Target, an HPt domain-containing protein from Chitiniphilus eburneus: MTRILRCMRVSGRSATNRAIIPQPVASSVTGDFLQRYSEPISKPNSDGAPMPPQPIDAQVIAQEVASVDAMLAQLHVQVGMDLRTELVMAFLPLLQETLRTLPPALEAGDADQVINLSHKLKGAALQLGAERLASGCREIELAGRQGLMGHAESSFGEVRQLSLGLLSGLRAH

Starting binder, a 115-residue nanobody: QVQLVESGGGLVQAGGSLRLSCAASGFSSDILAMYWYRQAPGKEREWVAAIIISTGYTEYADSVKGRFTISRDNAKNTVYLQMNSLKPEDTAVYYCYVDDGEQYWGQGTQVTVSA

This is the structural model for those sequences.
Amino acid sequence: MTRILRCMRVSGRSATNRAIIPQPVASSVTGDFLQRYSEPISKPNSDGAPMPPQPIDAQVIAQEVASVDAMLAQLHVQVGMDLRTELVMAFLPLLQETLRTLPPALEAGDADQVINLSHKLKGAALQLGAERLASGCREIELAGRQGLMGHAESSFGEVRQLSLGLLSGLRAH
Amino acid sequence: QVQLVESGGGLVQAGGSLRLSCAASGFSSDILAMYWYRQAPGKEREWVAAIIISTGYTEYADSVKGRFTISRDNAKNTVYLQMNSLKPEDTAVYYCYVDDGEQYWGQGTQVTVSA
Repeated sequence: MTRILRCMRVSGRSATNRAIIPQPVASSVTGDFLQRYSEPISKPNSDGAPMPPQPIDAQVIAQEVASVDAMLAQLHVQVGMDLRTELVMAFLPLLQETLRTLPPALEAGDADQVINLSHKLKGAALQLGAERLASGCREIELAGRQGLMGHAESSFGEVRQLSLGLLSGLRAH
Repeated sequence: QVQLVESGGGLVQAGGSLRLSCAASGFSSDILAMYWYRQAPGKEREWVAAIIISTGYTEYADSVKGRFTISRDNAKNTVYLQMNSLKPEDTAVYYCYVDDGEQYWGQGTQVTVSA
């Protein structure tokens, strides 16, 4: 898989005639929003706020899967019993639910829901050793608390790719 | 402040029962799994039981299978350890444990089983 890695860009969407209040930090959300976050497609690359999508390196995804497997292996030694299947089975539905529900909350600019959903996934990620996923969720949660919905939306791209990678990688063993 | 608080320990005669509780508070997110460990004098801390909070799945150390039951009350963020048919070798300090990226142990509750 070919990747073009780009840091989040400083970008200014040209303000429209909206007079006094700056553009909302959250991107405008349409029916396409869910599709954009459900598959690896490019966001518009303009001088607006949206950054071009930066596909995550497959090696970064593999490292995240390995981090979870290492935590589960350590737990196996500590407990004397392999709980991988049970813990993964508890985790994957939460990943899927968050992937389904966080984009509409971002689209709606619903800061409380963005905070709650990202917070919930962060906790589960920490418990399974998904450290990069947890870090990305923490960024979304913090942005939501600060009212920086554009930053929350920008940070979701990485969380989405890590989540999809974990869904695939943890099911495959 | 993150806290795990065990309670329900005490002195009981062999063959008796006790129910331990572990109340979790101050965690910033839902707890995925909770664990019971125990440590007898002069021994290493050993795992006793685990519960996956969201699914209710449970597992036990061989030494307690059939005698101990772990359960949950998600409304209270509390897990329980029902200990039946207690033996003197069950005498230990019982600890609740959670790992949410940081390792948290409760203060422990003493269980003493007399012959």

The site is mostly helical. The binder's CDR1 lies along target His119, Gly123 and Gln127, and its CDR2 meets target Glu86 and Leu87. Binder Tyr35, Tyr37 and Trp47 cover the target stretch from Leu75 to Met81. Numbering is sequential along each chain and follows no antibody scheme.

All structures and binding effects here are computed predictions rather than measurements. Each step makes swaps in the parent sequence, the best binder so far, and is judged against it.

## Step 1: S29F, A50I

Binder Ser29 in CDR1 rests on target Gly123, and Ala50 in CDR2 grazes target Leu83. With S29F and A50I, the predicted outcome for binding is an improvement, and both are carried forward.

Ile50 sits against target Leu83, while Phe29 has no steady partner in the shifted pose. Better hydrophobic filling at position 50 is a plausible reason, though neither swap is tested alone.

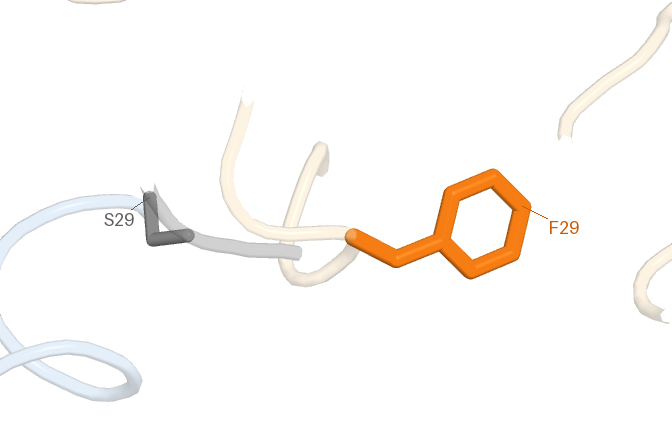
S29F, with the old binder laid onto the new pose and no target residue near enough to draw; close-ups show old side chains gray, new ones orange and target residues blue. Only one of the repeated predictions is pictured each time, with dashes for its possible hydrogen bonds; the description keeps to bonds found in a majority of the models.

## Step 2: D30S, Y57Q, Y104R

Binder Asp30 hydrogen-bonds to the backbone of target Lys120, Tyr57 in CDR2 contacts target Glu86, and Tyr104 in CDR3 meets target Ser11. As far as predicted binding goes, the swaps are about neutral, and the parent sequence stays.

Those contacts fade, but binder Leu32 gains target Ala124, so losses and gains may offset each other.

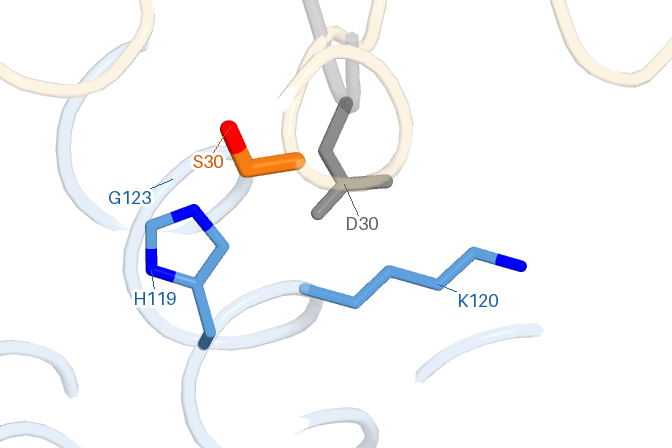
D30S with target His119, Lys120 and Gly123.

## Step 3: S28Y, I31R, Q103L

In the binder's CDR1, Ser28 and Ile31 brush target His119 and Gln127 respectively. Gln103 in CDR3 skims target Arg6, Met8 and Arg9. The swaps greatly reduce predicted affinity and are dropped.

The variant cannot be placed reliably on the target, so contacts offer no explanation.

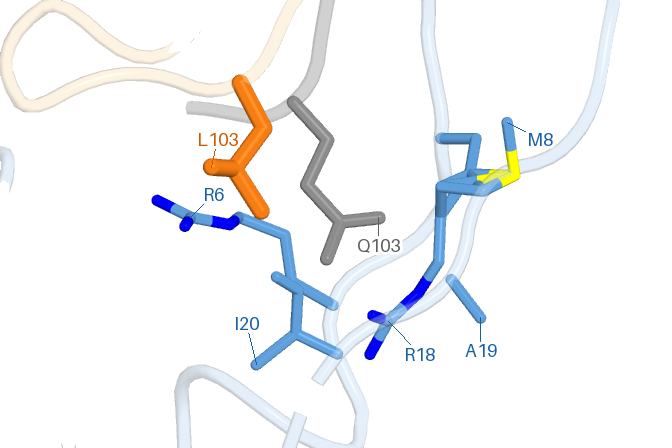
Q103L, laid onto the parent sequence's pose, with target Arg6, Met8 and Arg18.

## Step 4: E102Y, Q103I

In CDR3, binder Glu102 forms a salt bridge with target Arg9, which binder Gln103 also grazes. The swaps make modelled binding much weaker and are discarded.

Ile103 lies against target Met8, but Tyr102 finds no steady partner. Losing the charge pair may outweigh the new hydrophobic contact.

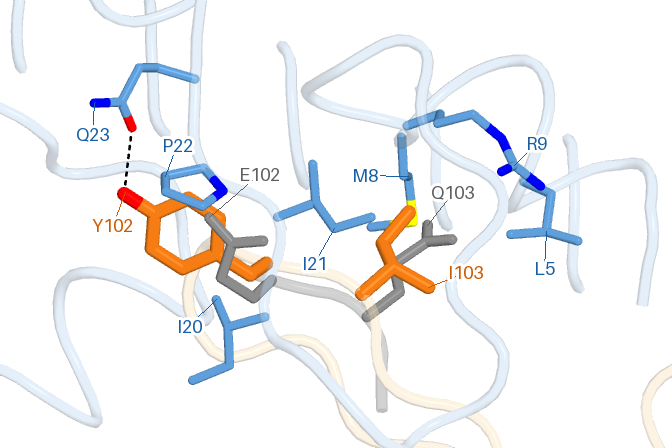
Q103I and E102Y with target Met8, Arg9 and Ile20.

## Step 5: I52L

Binder Ile52 in CDR2 sits against target Glu86 and Leu87. Due to I52L, the predicted interaction is undermined, so isoleucine stays.

Leu52 touches the same residues, but the pose shifts. The two side chains are isomers, which suggests that this surface suits isoleucine's branching near the backbone.

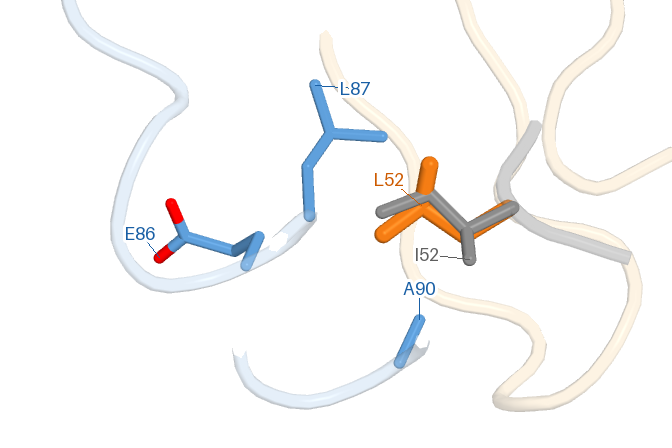
I52L with target Glu86, Leu87 and Ala90.

## Step 6: A33V, T55D, Y57L

Binder Ala33 in CDR1 lightly touches target Leu87 and Gln127. In CDR2, Thr55 meets target Ala90 and Tyr57 meets target Glu86. The thing to know about these swaps is that they greatly weaken the computed interaction. None is kept.

No dependable pose emerges. Placing an aspartate by nonpolar target Ala90 could be costly, but the swaps cannot be separated here.

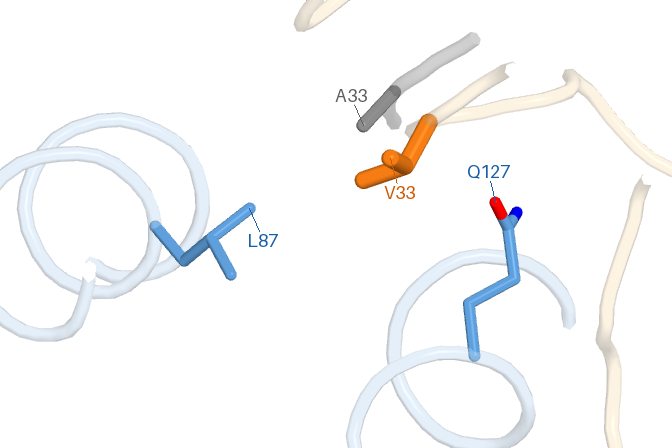
A33V with target Leu87 and Gln127.

## Step 7: D100F

Binder Asp100 in CDR3 leans on target Gln127. With D100F, the predicted outcome is an improvement, and the swap joins the parent sequence.

Phe100 covers target Gly123 as well as Gln127, and binder Leu32 gains target Ala124. Glycine leaves an open patch on a helix, which probably suits a flat ring better than a carboxylate that is costly to bury.

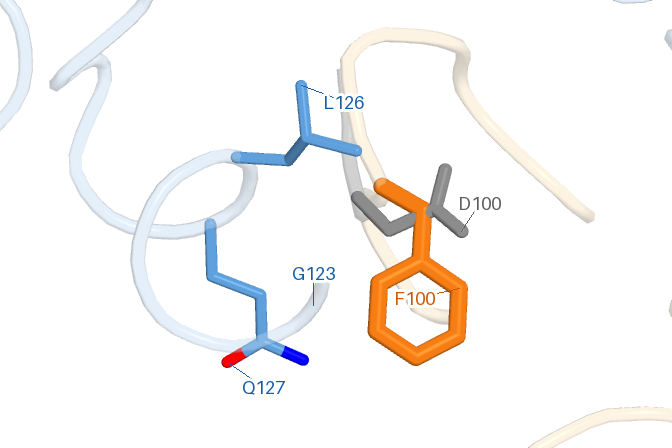
D100F with target Gly123, Leu126 and Gln127.

## Step 8: Y57L

Binder Tyr57 lies against target Glu86. For modelled binding, Y57L alone is detrimental, and tyrosine stays.

Leu57 keeps that contact, though a wholly nonpolar side chain may suit the acidic neighbour less well. Binder Glu59 also nears the like-charged target Glu86, but it does so in step 2 without a net loss.

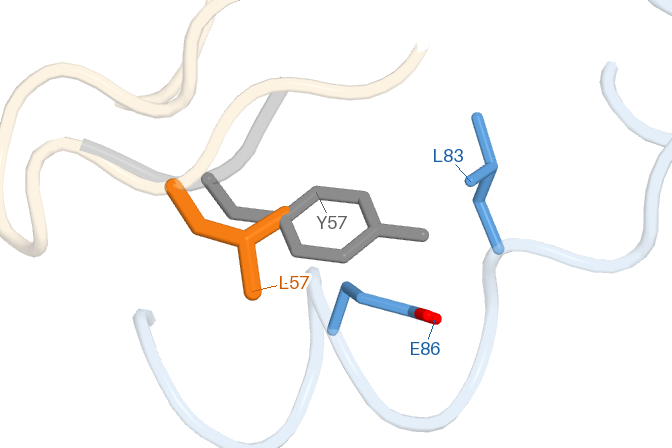
Y57L with target Leu83 and Glu86.

## Step 9: L32F, A33L, S54N

Binder Leu32 in CDR1 nestles among target Ala90, Ala124, Gln127 and Leu128. The backbone of binder Ala33 hydrogen-bonds to target Gln127, and Ser54 in CDR2 grazes target Ala90. The swaps enhance predicted affinity, and all are carried forward.

Phe32 extends to target Phe91 and Leu94. Leu33 keeps the backbone bond and settles on target Leu87, while Asn54 hydrogen-bonds to the backbone of target Ala90. In the shifted pose, binder Phe29 meets target Lys122 and Leu126. Fuller occupation of a hydrophobic pocket probably helps, though the credit belongs to the set.

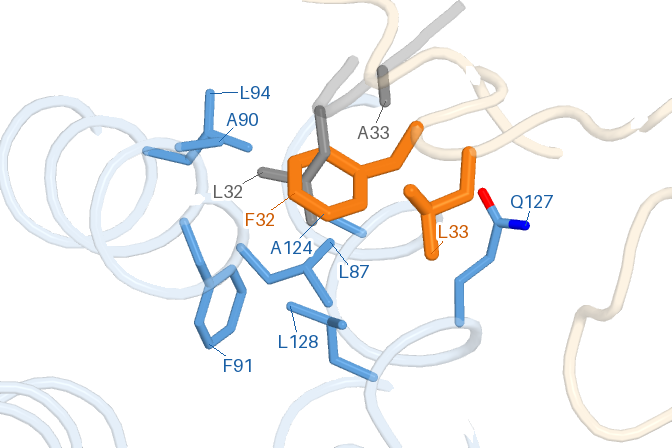
L32F and A33L with target Leu87, Phe91, Leu94 and Gln127.

## Step 10: F29Q, L33S, F100Y

Binder Phe29 contacts target Lys122 and Leu126, Leu33 contacts target Leu87, and Phe100 covers target Gly123, Leu126 and Gln127. The swaps make predicted binding weaker and are dropped.

Tyr100 keeps the same partners, but Gln29 only brushes target His119, and Ser33 trades target Leu87 for a hydrogen bond to target Gln127. That bond apparently does not repay the lost nonpolar contact.

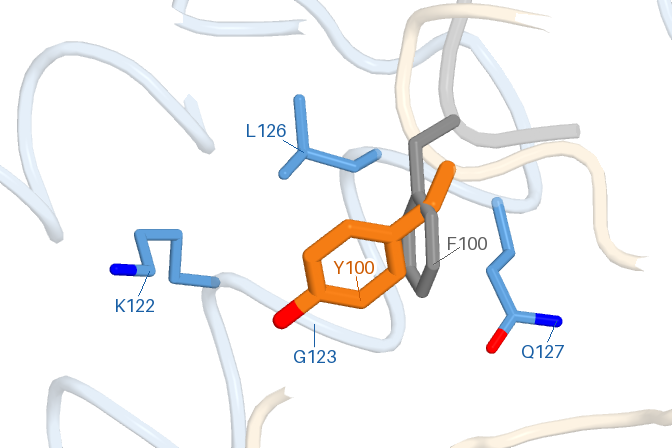
F100Y with target Gly123, Leu126 and Gln127.

## Step 11: S28Q

Binder Ser28 hydrogen-bonds through its backbone to target His119 and Lys122. Under S28Q, the modelled interaction is essentially undisturbed, and the parent sequence stays.

Gln28 makes the same bonds, presumably because they do not depend on the serine side chain.

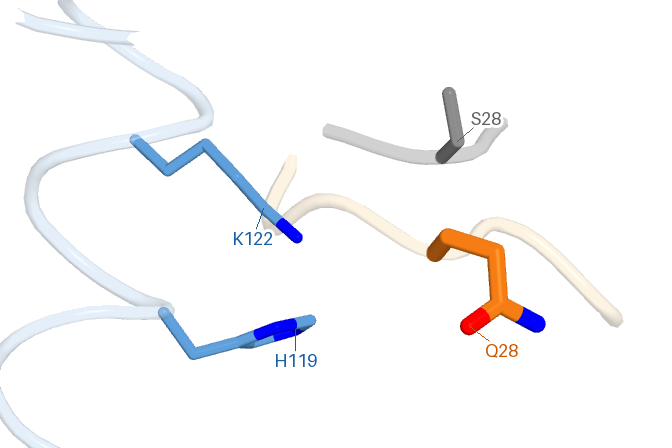
S28Q with target His119 and Lys122.

## Step 12: F29M, Y57R, G101A

Binder Phe29 rests on target Lys122 and Leu126, Tyr57 meets target Glu86, and Gly101 in CDR3 skims target Leu126. The thing to know is that these swaps weaken the predicted interaction, so none is kept.

Met29 adds target Gly123, Arg57 forms a salt bridge with target Glu86, and Ala101 has no steady partner. Binder Glu59 again approaches target Glu86. These mixed changes do not clearly explain the decline.

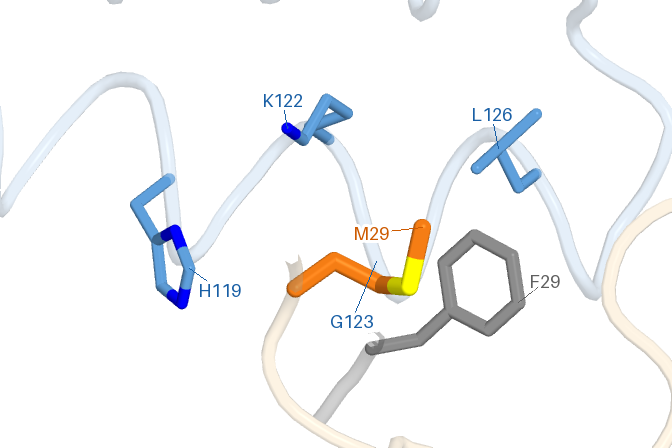
F29M with target Lys122, Gly123 and Leu126.

## Step 13: Y57L, D99F

Binder Tyr57 touches target Glu86, and the backbone of Asp99 in CDR3 bonds to target Gln127. With both swaps, the expected outcome for binding is a decline, and the parent sequence stays.

Both contacts persist, and Phe99 adds target Met71. Y57L is unfavorable alone in step 8 and may account for the loss, leaving the effect of D99F uncertain.

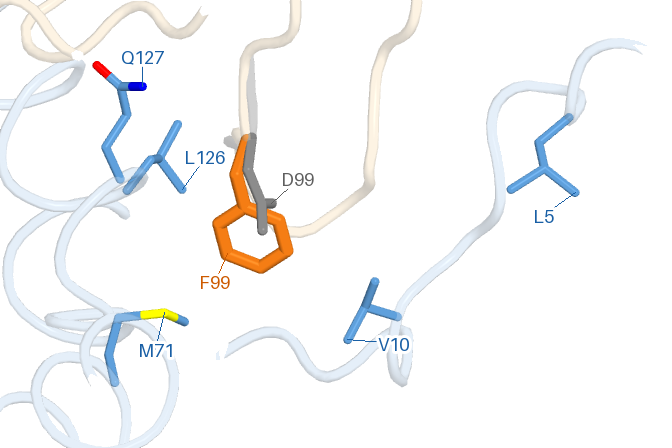
D99F with target Met71, Leu126 and Gln127.

## Step 14: I52P

Binder Ile52 still lies against target Glu86 and Leu87. As far as predicted binding goes, I52P is severely detrimental and is discarded.

Pro52 only grazes target Leu87, and the binder adopts a different pose. Proline probably both removes packing and distorts CDR2.

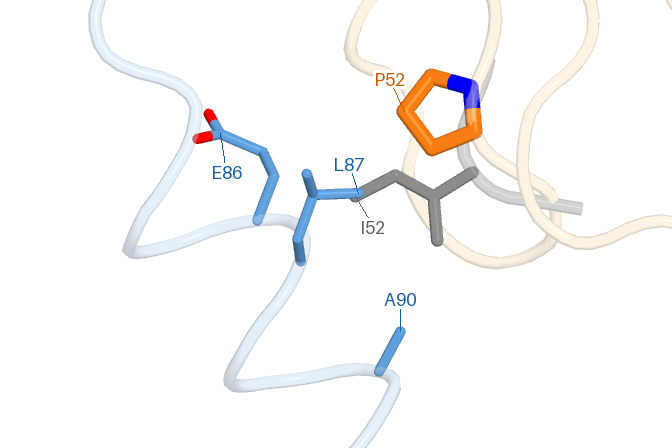
I52P with target Glu86, Leu87 and Ala90.

## Step 15: D30N, L33P, Y57H

Binder Asp30 hydrogen-bonds to target His119 and touches target Lys120. Binder Leu33 and Tyr57 contact target Leu87 and Glu86 respectively. The swaps sharply reduce computed affinity and are dropped.

Pro33 and His57 keep their partners, but Asn30 loses target His119. Binder Ser28 also loses its backbone bonds, and binder Phe29 leaves target Lys122. Disruption of CDR1 is a likely cause, though no single swap can be blamed.

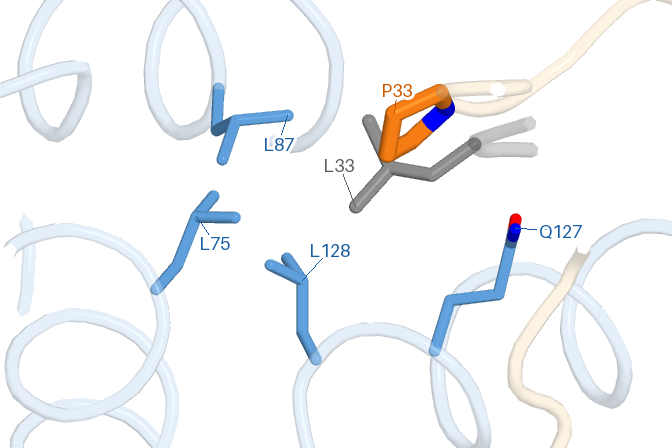
L33P with target Leu75, Leu87, Gln127 and Leu128.

## The resulting design

The best design comes from step 9 and carries S29F, L32F, A33L, A50I, S54N and D100F. It is predicted to bind far better than the start, with a confidently modelled interface.

Final sequence: QVQLVESGGGLVQAGGSLRLSCAASGFSFDIFLMYWYRQAPGKEREWVAIIIINTGYTEYADSVKGRFTISRDNAKNTVYLQMNSLKPEDTAVYYCYVDFGEQYWGQGTQVTVSA

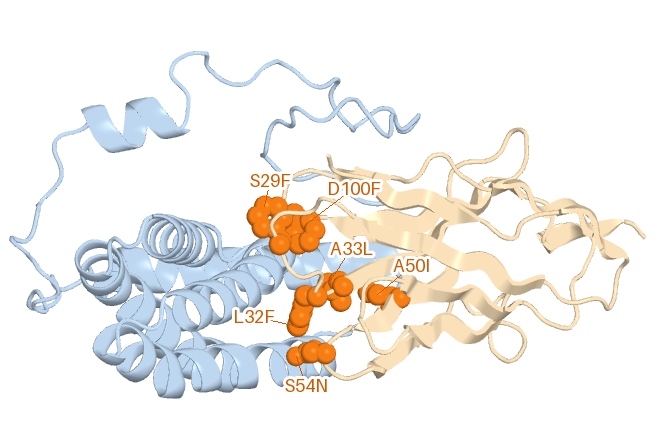
The final complex, with the target pale blue, the binder pale orange and side chains that differ from the start as orange spheres.

## What this target wants

The predictions favor large nonpolar side chains against the target's helices. Binder Phe32 fills the pocket by target Phe91 and Leu94, Phe100 covers target Gly123, and Phe29 lies on target Lys122 and Leu126. Aliphatic binder residues Leu33, Ile50 and Ile52 cover target Leu83 and Leu87, while binder Tyr35, Tyr37 and Trp47 hold the patch around target Gln78 and Val79. Among the gains, only D100F is isolated.

The favored design also keeps hydrogen bonds from binder Ser28 and Asp30 to target His119, from binder Asn54 to target Ala90, and from the binder backbone at 32, 33 and 99 to target Gln127. Binder position 28 tolerates glutamine.

The predictions argue against leucine or proline at binder position 52 and leucine at 57. Less certainly, since the evidence comes from combined swaps, they disfavor polar replacements at 29 and 33, proline at 33, and loss of binder Glu102.